Designing an antibody Fv against a Lachnospiraceae SH3b domain-containing protein

The target is an SH3b domain-containing protein from Lachnospiraceae: MIYSNATFTPYLVRVSIEDLNIRKGPGTDYDKTGKYTGKGAFTIVEEAEGKGASLWGLLKSYQKKRNGWISLDYAERV

The starting Fv, numbered sequentially along each chain, is: VH: QVQLVQSGAEVKKPGASVKVSCKAFGYTFTDHDMHWVRQAPGQGLEWVGWINPDIGKTNYAQKFQGRVTMTRDTSISTAYMELSRLRSDDTAVYYCARADEEYKFLGIWGQGTMVTVSS VL: DIQMTQSPSSVSASVGDRVTIACRASESVRKLLNWYQQRPGKAPQLLIYAASTLQSGVPSRFSGSGSGTDFTLTINSLQPEDFATYYCQQIRKDRWTFGGGTKLEIK

Predicted complex (target, then binder):
Amino acid sequence: MIYSNATFTPYLVRVSIEDLNIRKGPGTDYDKTGKYTGKGAFTIVEEAEGKGASLWGLLKSYQKKRNGWISLDYAERV
Amino acid sequence: QVQLVQSGAEVKKPGASVKVSCKAFGYTFTDHDMHWVRQAPGQGLEWVGWINPDIGKTNYAQKFQGRVTMTRDTSISTAYMELSRLRSDDTAVYYCARADEEYKFLGIWGQGTMVTVSS
Amino acid sequence: DIQMTQSPSSVSASVGDRVTIACRASESVRKLLNWYQQRPGKAPQLLIYAASTLQSGVPSRFSGSGSGTDFTLTINSLQPEDFATYYCQQIRKDRWTFGGGTKLEIK
């Protein structure tokens, strides 16, 4: 028995710029948190459409306190 | 009106340092990274680096690591680029340019500062 | 660093011509590619960002296309004021890099 549940599977992305904004929502019409991701790898736990990017991704990083939305135009799935 | 105004031309000897200033008008200085781009006579554009004026974080091209220092004074909305141990191939026009907050393109450029290094 | 290669390095054309300038990246930059125009003796000016989006105030005779590694800037119906050097720039990865430039000379 196969049941189709539409659930989001988290995935890693790599960011290769230092100055990628983290926003309070998925779009340029949401306020910036004032923090950058920096370069590194980040876990995307949700996607959404919004102004200013092809797609927005929600970060979860308790250790770095960099939770919020980023433009996935600057991120590469790994 | 958004604009960037740079300090005047400099003539330096090899081994000296130069500090170029870039004063910002018409926008919140700390909201945008400031880039520095140079252009030797008859040559193309070369990225030198950027500074985040809010927190002072910098990022430099590898070629300039150890010789360039970018700073700012937020009280006068002014960014600075200092290049040390000058040599003749540092002769160039040095531009400051404001990056767009999200799209990161260099939309506003200063008028350029000619730095001539000659013995 | 990502190398950006522009071709041709120079081109001569007449007013009214269609001109195409190419930019190739050494690895994918997706759509994170800008085009700048620099007239003689002036600072560069942004023409196009995100590969194909015209900056406000740029005439519609300019267009950009491409993604990944291959990009083009097209000028339809060349005008005298288009005599300039054109640069592409990638912003996918630090350290940001420009192409070597394409000088457009009007016959």
């Amino acid at each position: 028995m196969i049941y189709s549940n539409a659930t989001f599977t988290p995935y890693l992305v790599r960011v290769s710029i230092e100055d990628l904004n983290i926003r309070k929502g998925p779009g340029t019409d949401y306020d910036k948190t004032g923090k950058y991701t920096g370069k590194g790898a980040f876990t995307i736990v949700e996607e959404a459409e919004g102004k200013g990017a092809s797609l927005w991704g929600l970060l979860k990083s308790y250790q770095k306190k960099r939770n919020g939305w980023i433009s996935l135009d600057y991120a590469e799935r790994v | 009106q958004v604009q960037l105004v740079q300090s005047g031309a400099e003539v330096k000897k090899p081994g000296a340092s130069v500090k170029v200033s870039c004063k910002a008008f018409g926008y919140t200085f700390t909201d945008h990274d400031m880039h520095w781009v140079r252009q030797a006579p008859g040559q193309g554009l070369e990225w030198v680096g950027w500074i985040n004026p809010d927190i002072g974080k910098t990022n430099y091209a590898q070629k300039f690591q150890g010789r360039v220092t970018m700073t700012r004074d937020t009280s006068i909305s002014t960014a600075y680029m200092e290049l040390s141990r000058l040599r003749s191939d540092d002769t160039a026009v040095y531009y400051c340019a404001r990056a767009d907050e999200e799209y990161k393109f260099l939309g506003i450029w200063g008028q350029g500062t000619m730095v001539t290094v000659s013995s | 660093d990502i190398q950006m290669t522009q071709s041709p390095s120079s081109v001569s054309a007449s007013v009214g011509d269609r001109v195409t300038i190419a930019c190739r990246a050494s690895e994918s930059v997706r759509k994170l590619l800008n085009w700048y125009q620099q007239r003689p003796g002036k600072a560069p000016q942004l023409l196009i960002y995100a590969a194909s989006t015209l900056q406000s105030g740029v005439p519609s005779r300019f267009s950009g296309s491409g993604s990944g590694t291959d990009f083009t800037l097209t000028i339809n119906s060349l005008q005298p004021e288009d005599f300039a050097t054109y640069y592409c720039q990638q912003i996918r990865k630090d350290r940001w890099t420009f192409g070597g430039g394409t000088k457009l000379e009007i016959k």

All structures and binding changes here come from computational predictions for each variant, not from measurements.

What does heavy-chain K57→R, in CDR-H2, do to affinity for the target? The lysine's contacts are unknown, because the starting design cannot be placed reliably. The substitution raises predicted affinity, and this variant becomes the reference, the best design so far and the basis for the next. The arginine forms a salt bridge with target D19. Since lysine is also positive, the advantage probably lies in arginine's longer reach and its flat guanidinium group, which pairs well with a carboxylate.

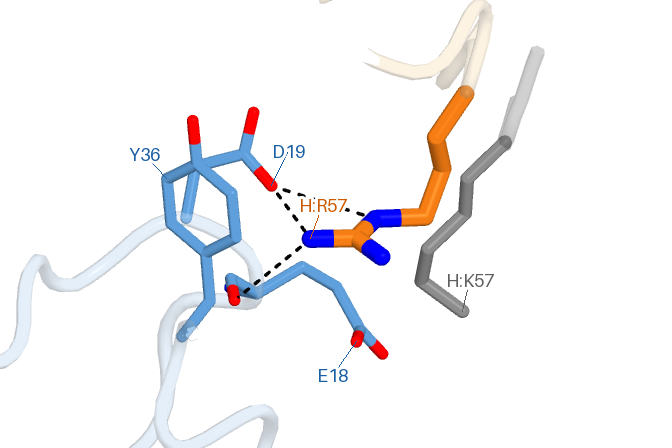
Heavy-chain K57→R, with the old side chain in gray, the new one in orange, and target E18, D19 and Y36 in blue. Throughout, dashed lines are the polar contacts of just the one model drawn; only those that persist from model to model count as bonds in the text.

Would dropping heavy-chain E102→Q from the panel mean missing a better binder? This CDR-H3 glutamate forms a salt bridge with target R23, hydrogen-bonds to target N21, and lies against both, as well as target T28 and W56. No, predicted binding declines sharply, and the glutamate stays. The variant has no dependable placement on the target. Glutamine keeps nearly the same shape but is neutral, which suggests that the charge pairing with target R23 matters greatly.

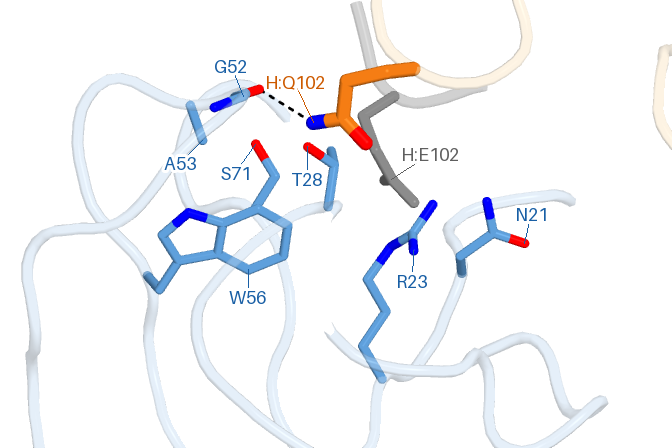
Heavy-chain E102→Q, with target residues including N21, R23, T28 and W56.

How would you describe the impact of heavy-chain Y103→G? This CDR-H3 tyrosine rests against target G52 and A53 and hydrogen-bonds to the latter's backbone, while its own backbone bonds to target Y74. The predicted impact is strongly negative, and the substitution is set aside. No trustworthy complex emerges. Glycine removes the side chain and makes the backbone more flexible, and either effect could unsettle the loop.

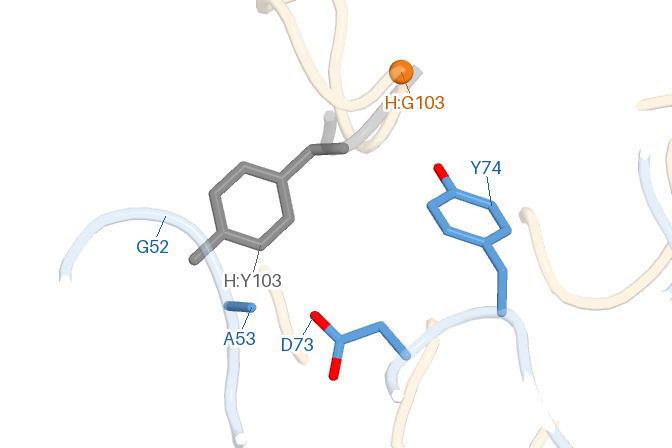
Heavy-chain Y103→G, with target G52, A53, D73 and Y74.

Is heavy-chain D31→Q favourable or unfavourable? In CDR-H1, the aspartate holds target K32 through a salt bridge and a hydrogen bond from its own backbone. Neither, as the prediction looks neutral, so the reference is unchanged. Glutamine preserves the backbone bond and replaces the salt bridge with a hydrogen bond, while light-chain W96 loses contact with target I17. A neutral polar partner for target K32 appears sufficient here.

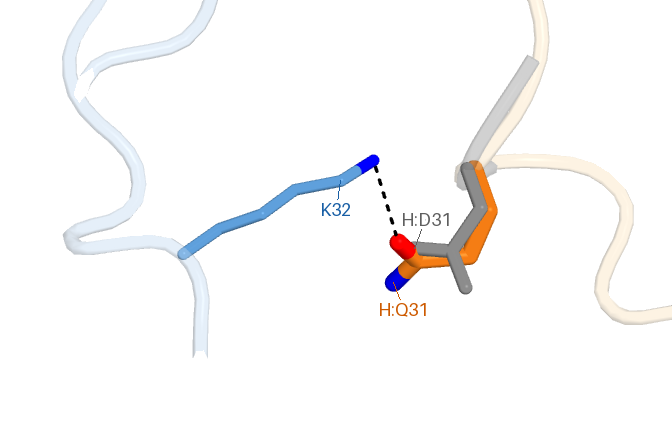
Heavy-chain D31→Q beside target K32.

How does heavy-chain E102→R compare with the reference? It replaces the glutamate that pairs with target R23 and touches target N21, T28 and W56. Its predicted affinity falls far short, and the model cannot settle on a bound arrangement. A likely reason is that arginine brings a bulkier, positive group toward target R23, turning attraction into repulsion.

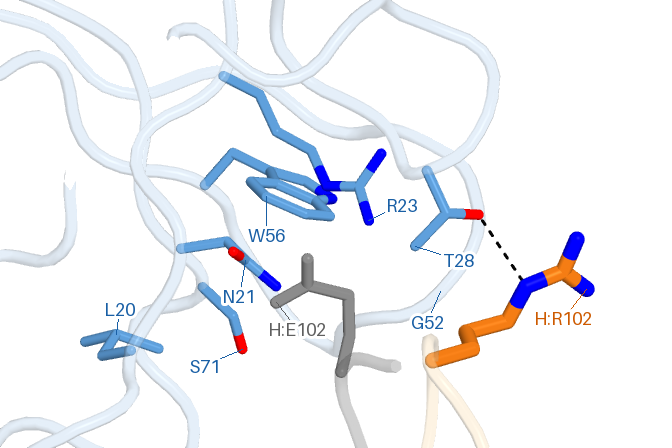
Heavy-chain E102→R, with target residues including N21, R23, T28 and W56.

What does heavy-chain E102→T do to affinity? The same glutamate is replaced, with its hydrogen bond to target N21 and salt bridge to target R23. Predicted affinity drops steeply, and the binding geometry becomes uncertain. Threonine is polar, but short, branched and uncharged. Together with glutamine and arginine, it suggests that this site needs a negative charge, perhaps at glutamate's full reach.

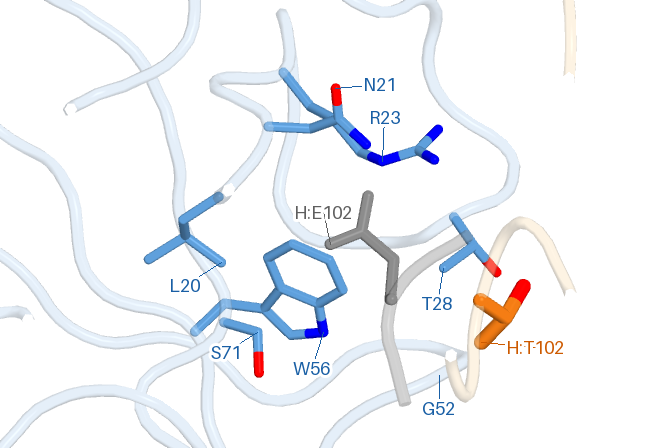
Heavy-chain E102→T, with nearby target residues including N21, R23 and W56.

Would leaving out heavy-chain E101→P mean overlooking a better binder? This CDR-H3 glutamate forms salt bridges with target R23 and K32, leans on the latter, and bonds through its backbone to target N21. No, binding is predicted to be much weaker, and the reference stands. There is no reliable complex to inspect. Proline removes the charge and the backbone NH and restricts the loop's shape, and this variant cannot separate those possible causes.

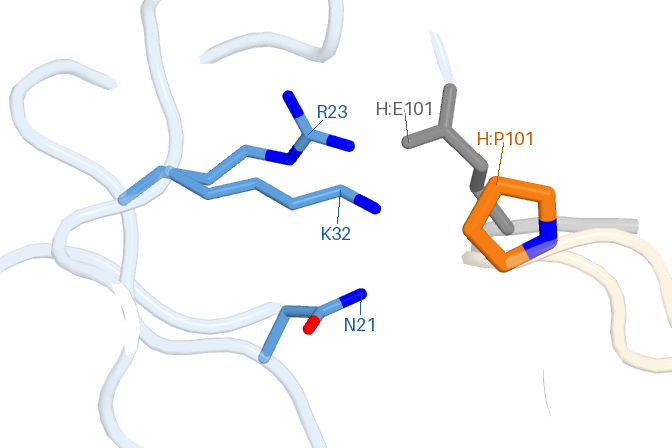
Heavy-chain E101→P, with target N21, R23 and K32.

What impact would you expect from light-chain D94→I? This CDR-L3 aspartate sits against target I17 and K39, hydrogen-bonds to the backbone of target E18, and shares a backbone-to-backbone bond with target S16. The computed impact is severely negative, so the aspartate remains. The variant cannot be positioned with confidence. Isoleucine's side chain cannot accept a hydrogen bond, and its branched hydrocarbon probably suits this largely polar spot poorly.

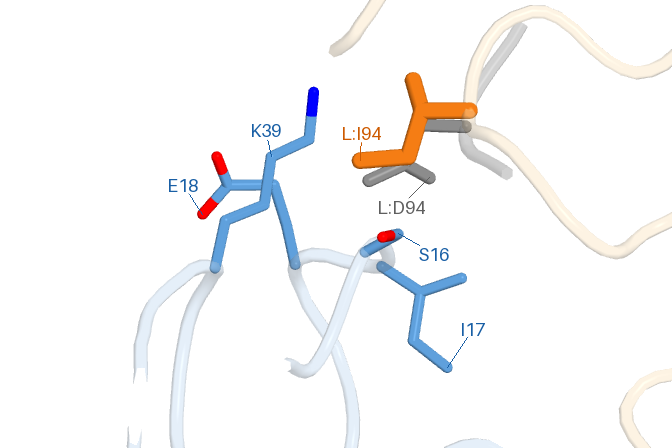
Light-chain D94→I, with the variant laid onto the earlier design's pose beside target S16, I17, E18 and K39.

Does light-chain R30→K help or hurt binding? The CDR-L1 arginine hydrogen-bonds to the backbone of target D73. The substitution is predicted to hurt and is not kept. Lysine bonds to the backbone of target A75 instead. Elsewhere, the light-chain R92 backbone gains a bond to target S16, the heavy-chain D31 backbone loses its bond to target K32, and light-chain W96 leaves target I17. Charge alone seems insufficient, perhaps because the different anchor point shifts the interface.

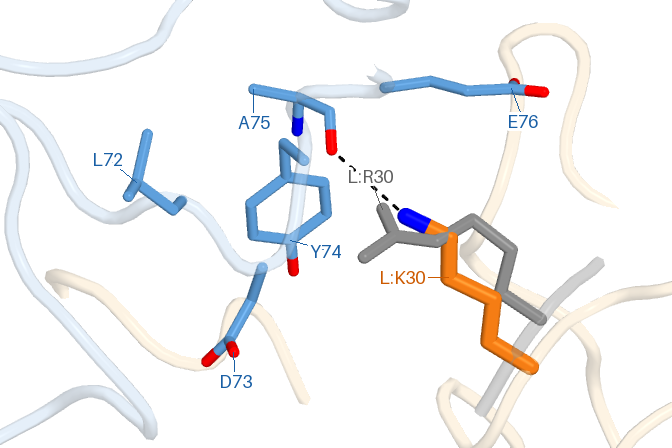
Light-chain R30→K beside the target stretch from L72 to E76.

How does light-chain K93→S measure up to the reference? This CDR-L3 lysine lies against target S16. The variant outperforms the reference in predicted affinity and takes its place. Serine makes no lasting target contact, but neighbouring light-chain D94 gains a salt bridge with target K39, while light-chain W96 loses its packing against target I17. Removing the lysine's positive charge may free the adjacent aspartate to pair with the target.

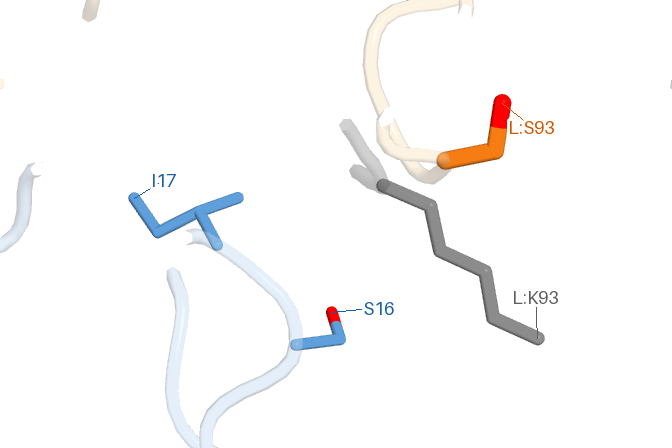
Light-chain K93→S, with target S16 and I17.

What happens to affinity with heavy-chain Y103→R? In the current reference, the tyrosine contacts target G52 and A53, and its backbone bonds to target Y74. Predicted affinity rises, and the substitution is carried forward. Arginine keeps that backbone bond, lies against target D19 and hydrogen-bonds to its backbone. Heavy-chain R57 now also presses against target D19, whereas heavy-chain W50 and N52 cease to, and the like-charged heavy-chain D33 is no longer close to it. Heavy-chain K104 gains a bond to the target G52 backbone and contact with target D73. A long, positive side chain plausibly suits this acidic neighbourhood, though the benefit may come from the wider rearrangement.

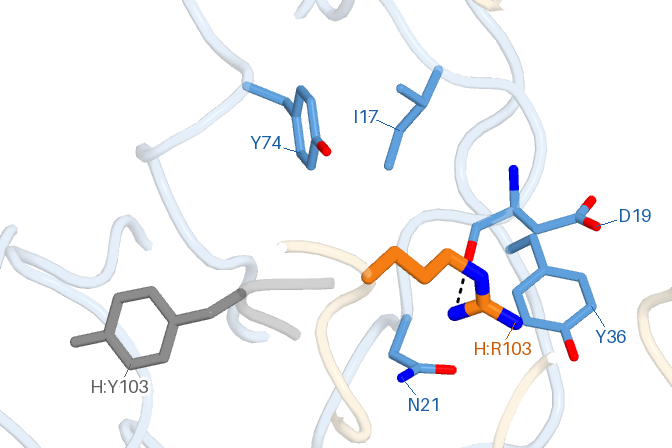
Heavy-chain Y103→R, with the old binder laid onto the new pose beside target I17, D19, N21, Y36 and Y74.

Would a panel without light-chain W96→R miss a better binder? At this point the CDR-L3 tryptophan only grazes target Y74. No, modelled binding declines, and the tryptophan is retained. Arginine gains a hydrogen bond to target Y74, so the contacts do not explain the loss. Possibly the aromatic ring supports the surrounding binder loops in a way that a flexible, charged side chain cannot.

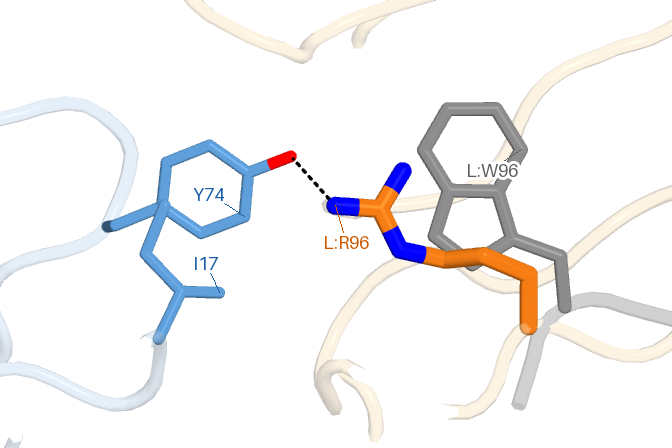
Light-chain W96→R, with target I17 and Y74.

How would you judge the effect of heavy-chain R57→S? The arginine nestles against target D19 and forms a salt bridge with it. The predicted effect is strongly negative, leaving the reference in place. No convincing bound structure is found. Serine has neither the charge nor the reach, and since lysine also did less well, the site seems to favour the guanidinium group in particular.

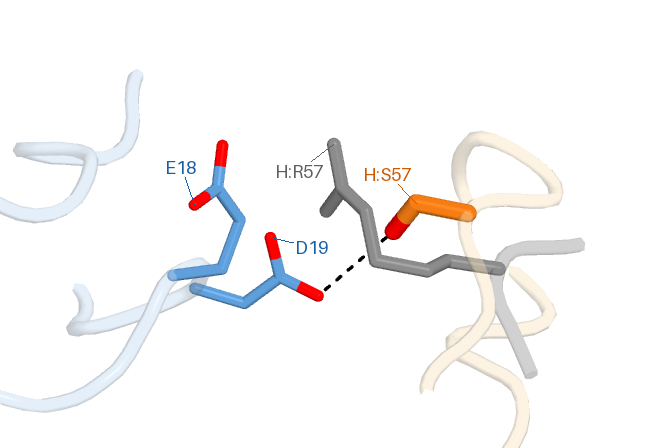
Heavy-chain R57→S, with target E18 and D19.

Is light-chain I91→F favourable or unfavourable? This CDR-L3 isoleucine makes only glancing contact with target Y74. Neither, since predicted binding is about the same, and the substitution is not adopted. Phenylalanine does pack against target Y74, but heavy-chain K104 loses its contact with target D73. The gain and loss may offset each other, or both may matter little.

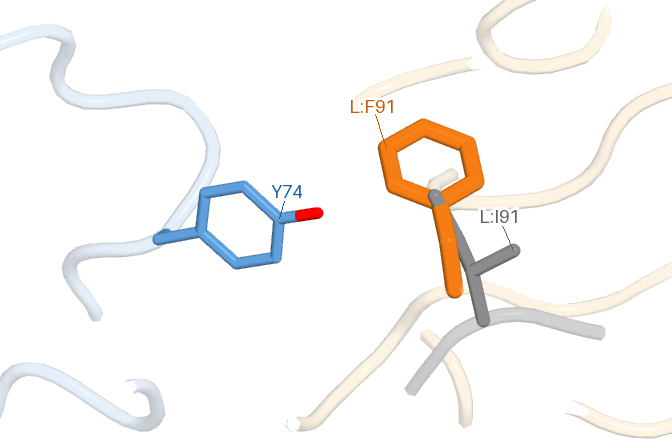
Light-chain I91→F beside target Y74.

Where does heavy-chain D33→Q stand relative to the reference? This CDR-H1 aspartate has no persistent contact with the target. The variant is predicted to bind better and becomes the reference. Glutamine itself only brushes target D19, but CDR-H3 rearranges. The heavy-chain E102 backbone gains a bond to target Y74, heavy-chain R103 trades its contacts with target D19 for packing against target I17 and Y74, and heavy-chain E101 loses its salt bridge with target R23. Removing a negative charge near target D19 may let the loops settle more comfortably.

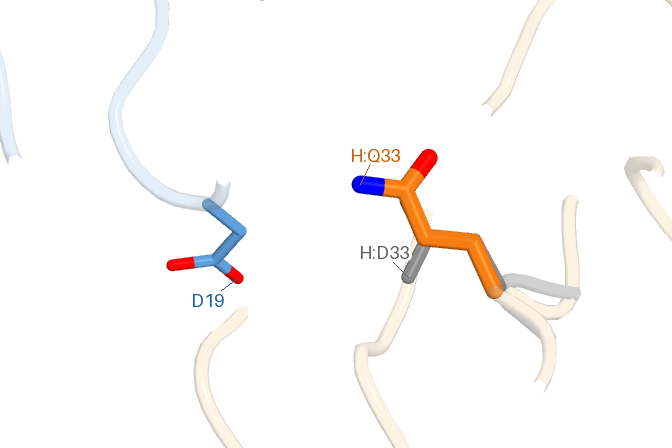
Heavy-chain D33→Q beside target D19.

What does heavy-chain R103→G do to affinity? The arginine now lies against target I17 and Y74, with its backbone bonded to the latter. Predicted affinity is greatly reduced, and the arginine stays. Glycine preserves the backbone bond but loses the packing. The heavy-chain E102 backbone bond to target Y74 also disappears, as does the light-chain D94 bond to the target E18 backbone, although heavy-chain K104 gains a salt bridge with target D73 and contact with target Y74. As when glycine replaced tyrosine, the loop appears to need a substantial side chain here.

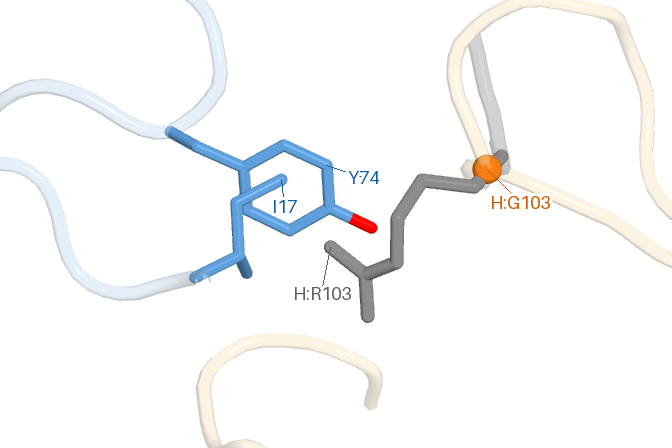
Heavy-chain R103→G, with target I17 and Y74.

The best design overall combines heavy-chain D33→Q + K57→R + Y103→R with light-chain K93→S. It is predicted to bind far better than the start, with a confidently modelled interface. Its sequence is: VH: QVQLVQSGAEVKKPGASVKVSCKAFGYTFTDHQMHWVRQAPGQGLEWVGWINPDIGRTNYAQKFQGRVTMTRDTSISTAYMELSRLRSDDTAVYYCARADEERKFLGIWGQGTMVTVSS VL: DIQMTQSPSSVSASVGDRVTIACRASESVRKLLNWYQQRPGKAPQLLIYAASTLQSGVPSRFSGSGSGTDFTLTINSLQPEDFATYYCQQIRSDRWTFGGGTKLEIK

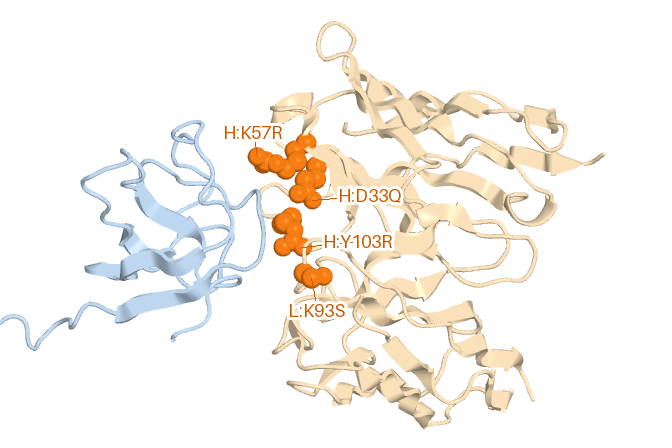
The whole final complex, with the target in pale blue, the binder in pale orange, and side chains that differ from the start as orange spheres.

What, then, does this target want from a binder? In CDR-H3, the predictions favour glutamate at heavy-chain 102, engaging target N21, R23, T28 and W56, and a large side chain at heavy-chain 103, where arginine against target I17 and Y74 is the best of those tried. They also favour keeping heavy-chain E101, whose backbone bonds to target N21. Around that core, they favour arginine at heavy-chain 57 for target D19, aspartate at light-chain 94 for target K39 and the target E18 backbone, and arginine at light-chain 30 for the target D73 backbone and target E76. Heavy-chain N52, D54 and I55 meet target Y36, and light-chain L32 and R92 meet target Y74 and E76 respectively, but these positions are untested.

Where direct contact is slight, the predictions prefer neutral polar residues at heavy-chain 33 and light-chain 93, and tryptophan over arginine at light-chain 96. They tolerate glutamine at heavy-chain 31 and phenylalanine at light-chain 91. They argue against proline at heavy-chain 101, losing the negative charge at heavy-chain 102, glycine at heavy-chain 103, isoleucine at light-chain 94, serine at heavy-chain 57, and treating lysine as equivalent to arginine at heavy-chain 57 or light-chain 30.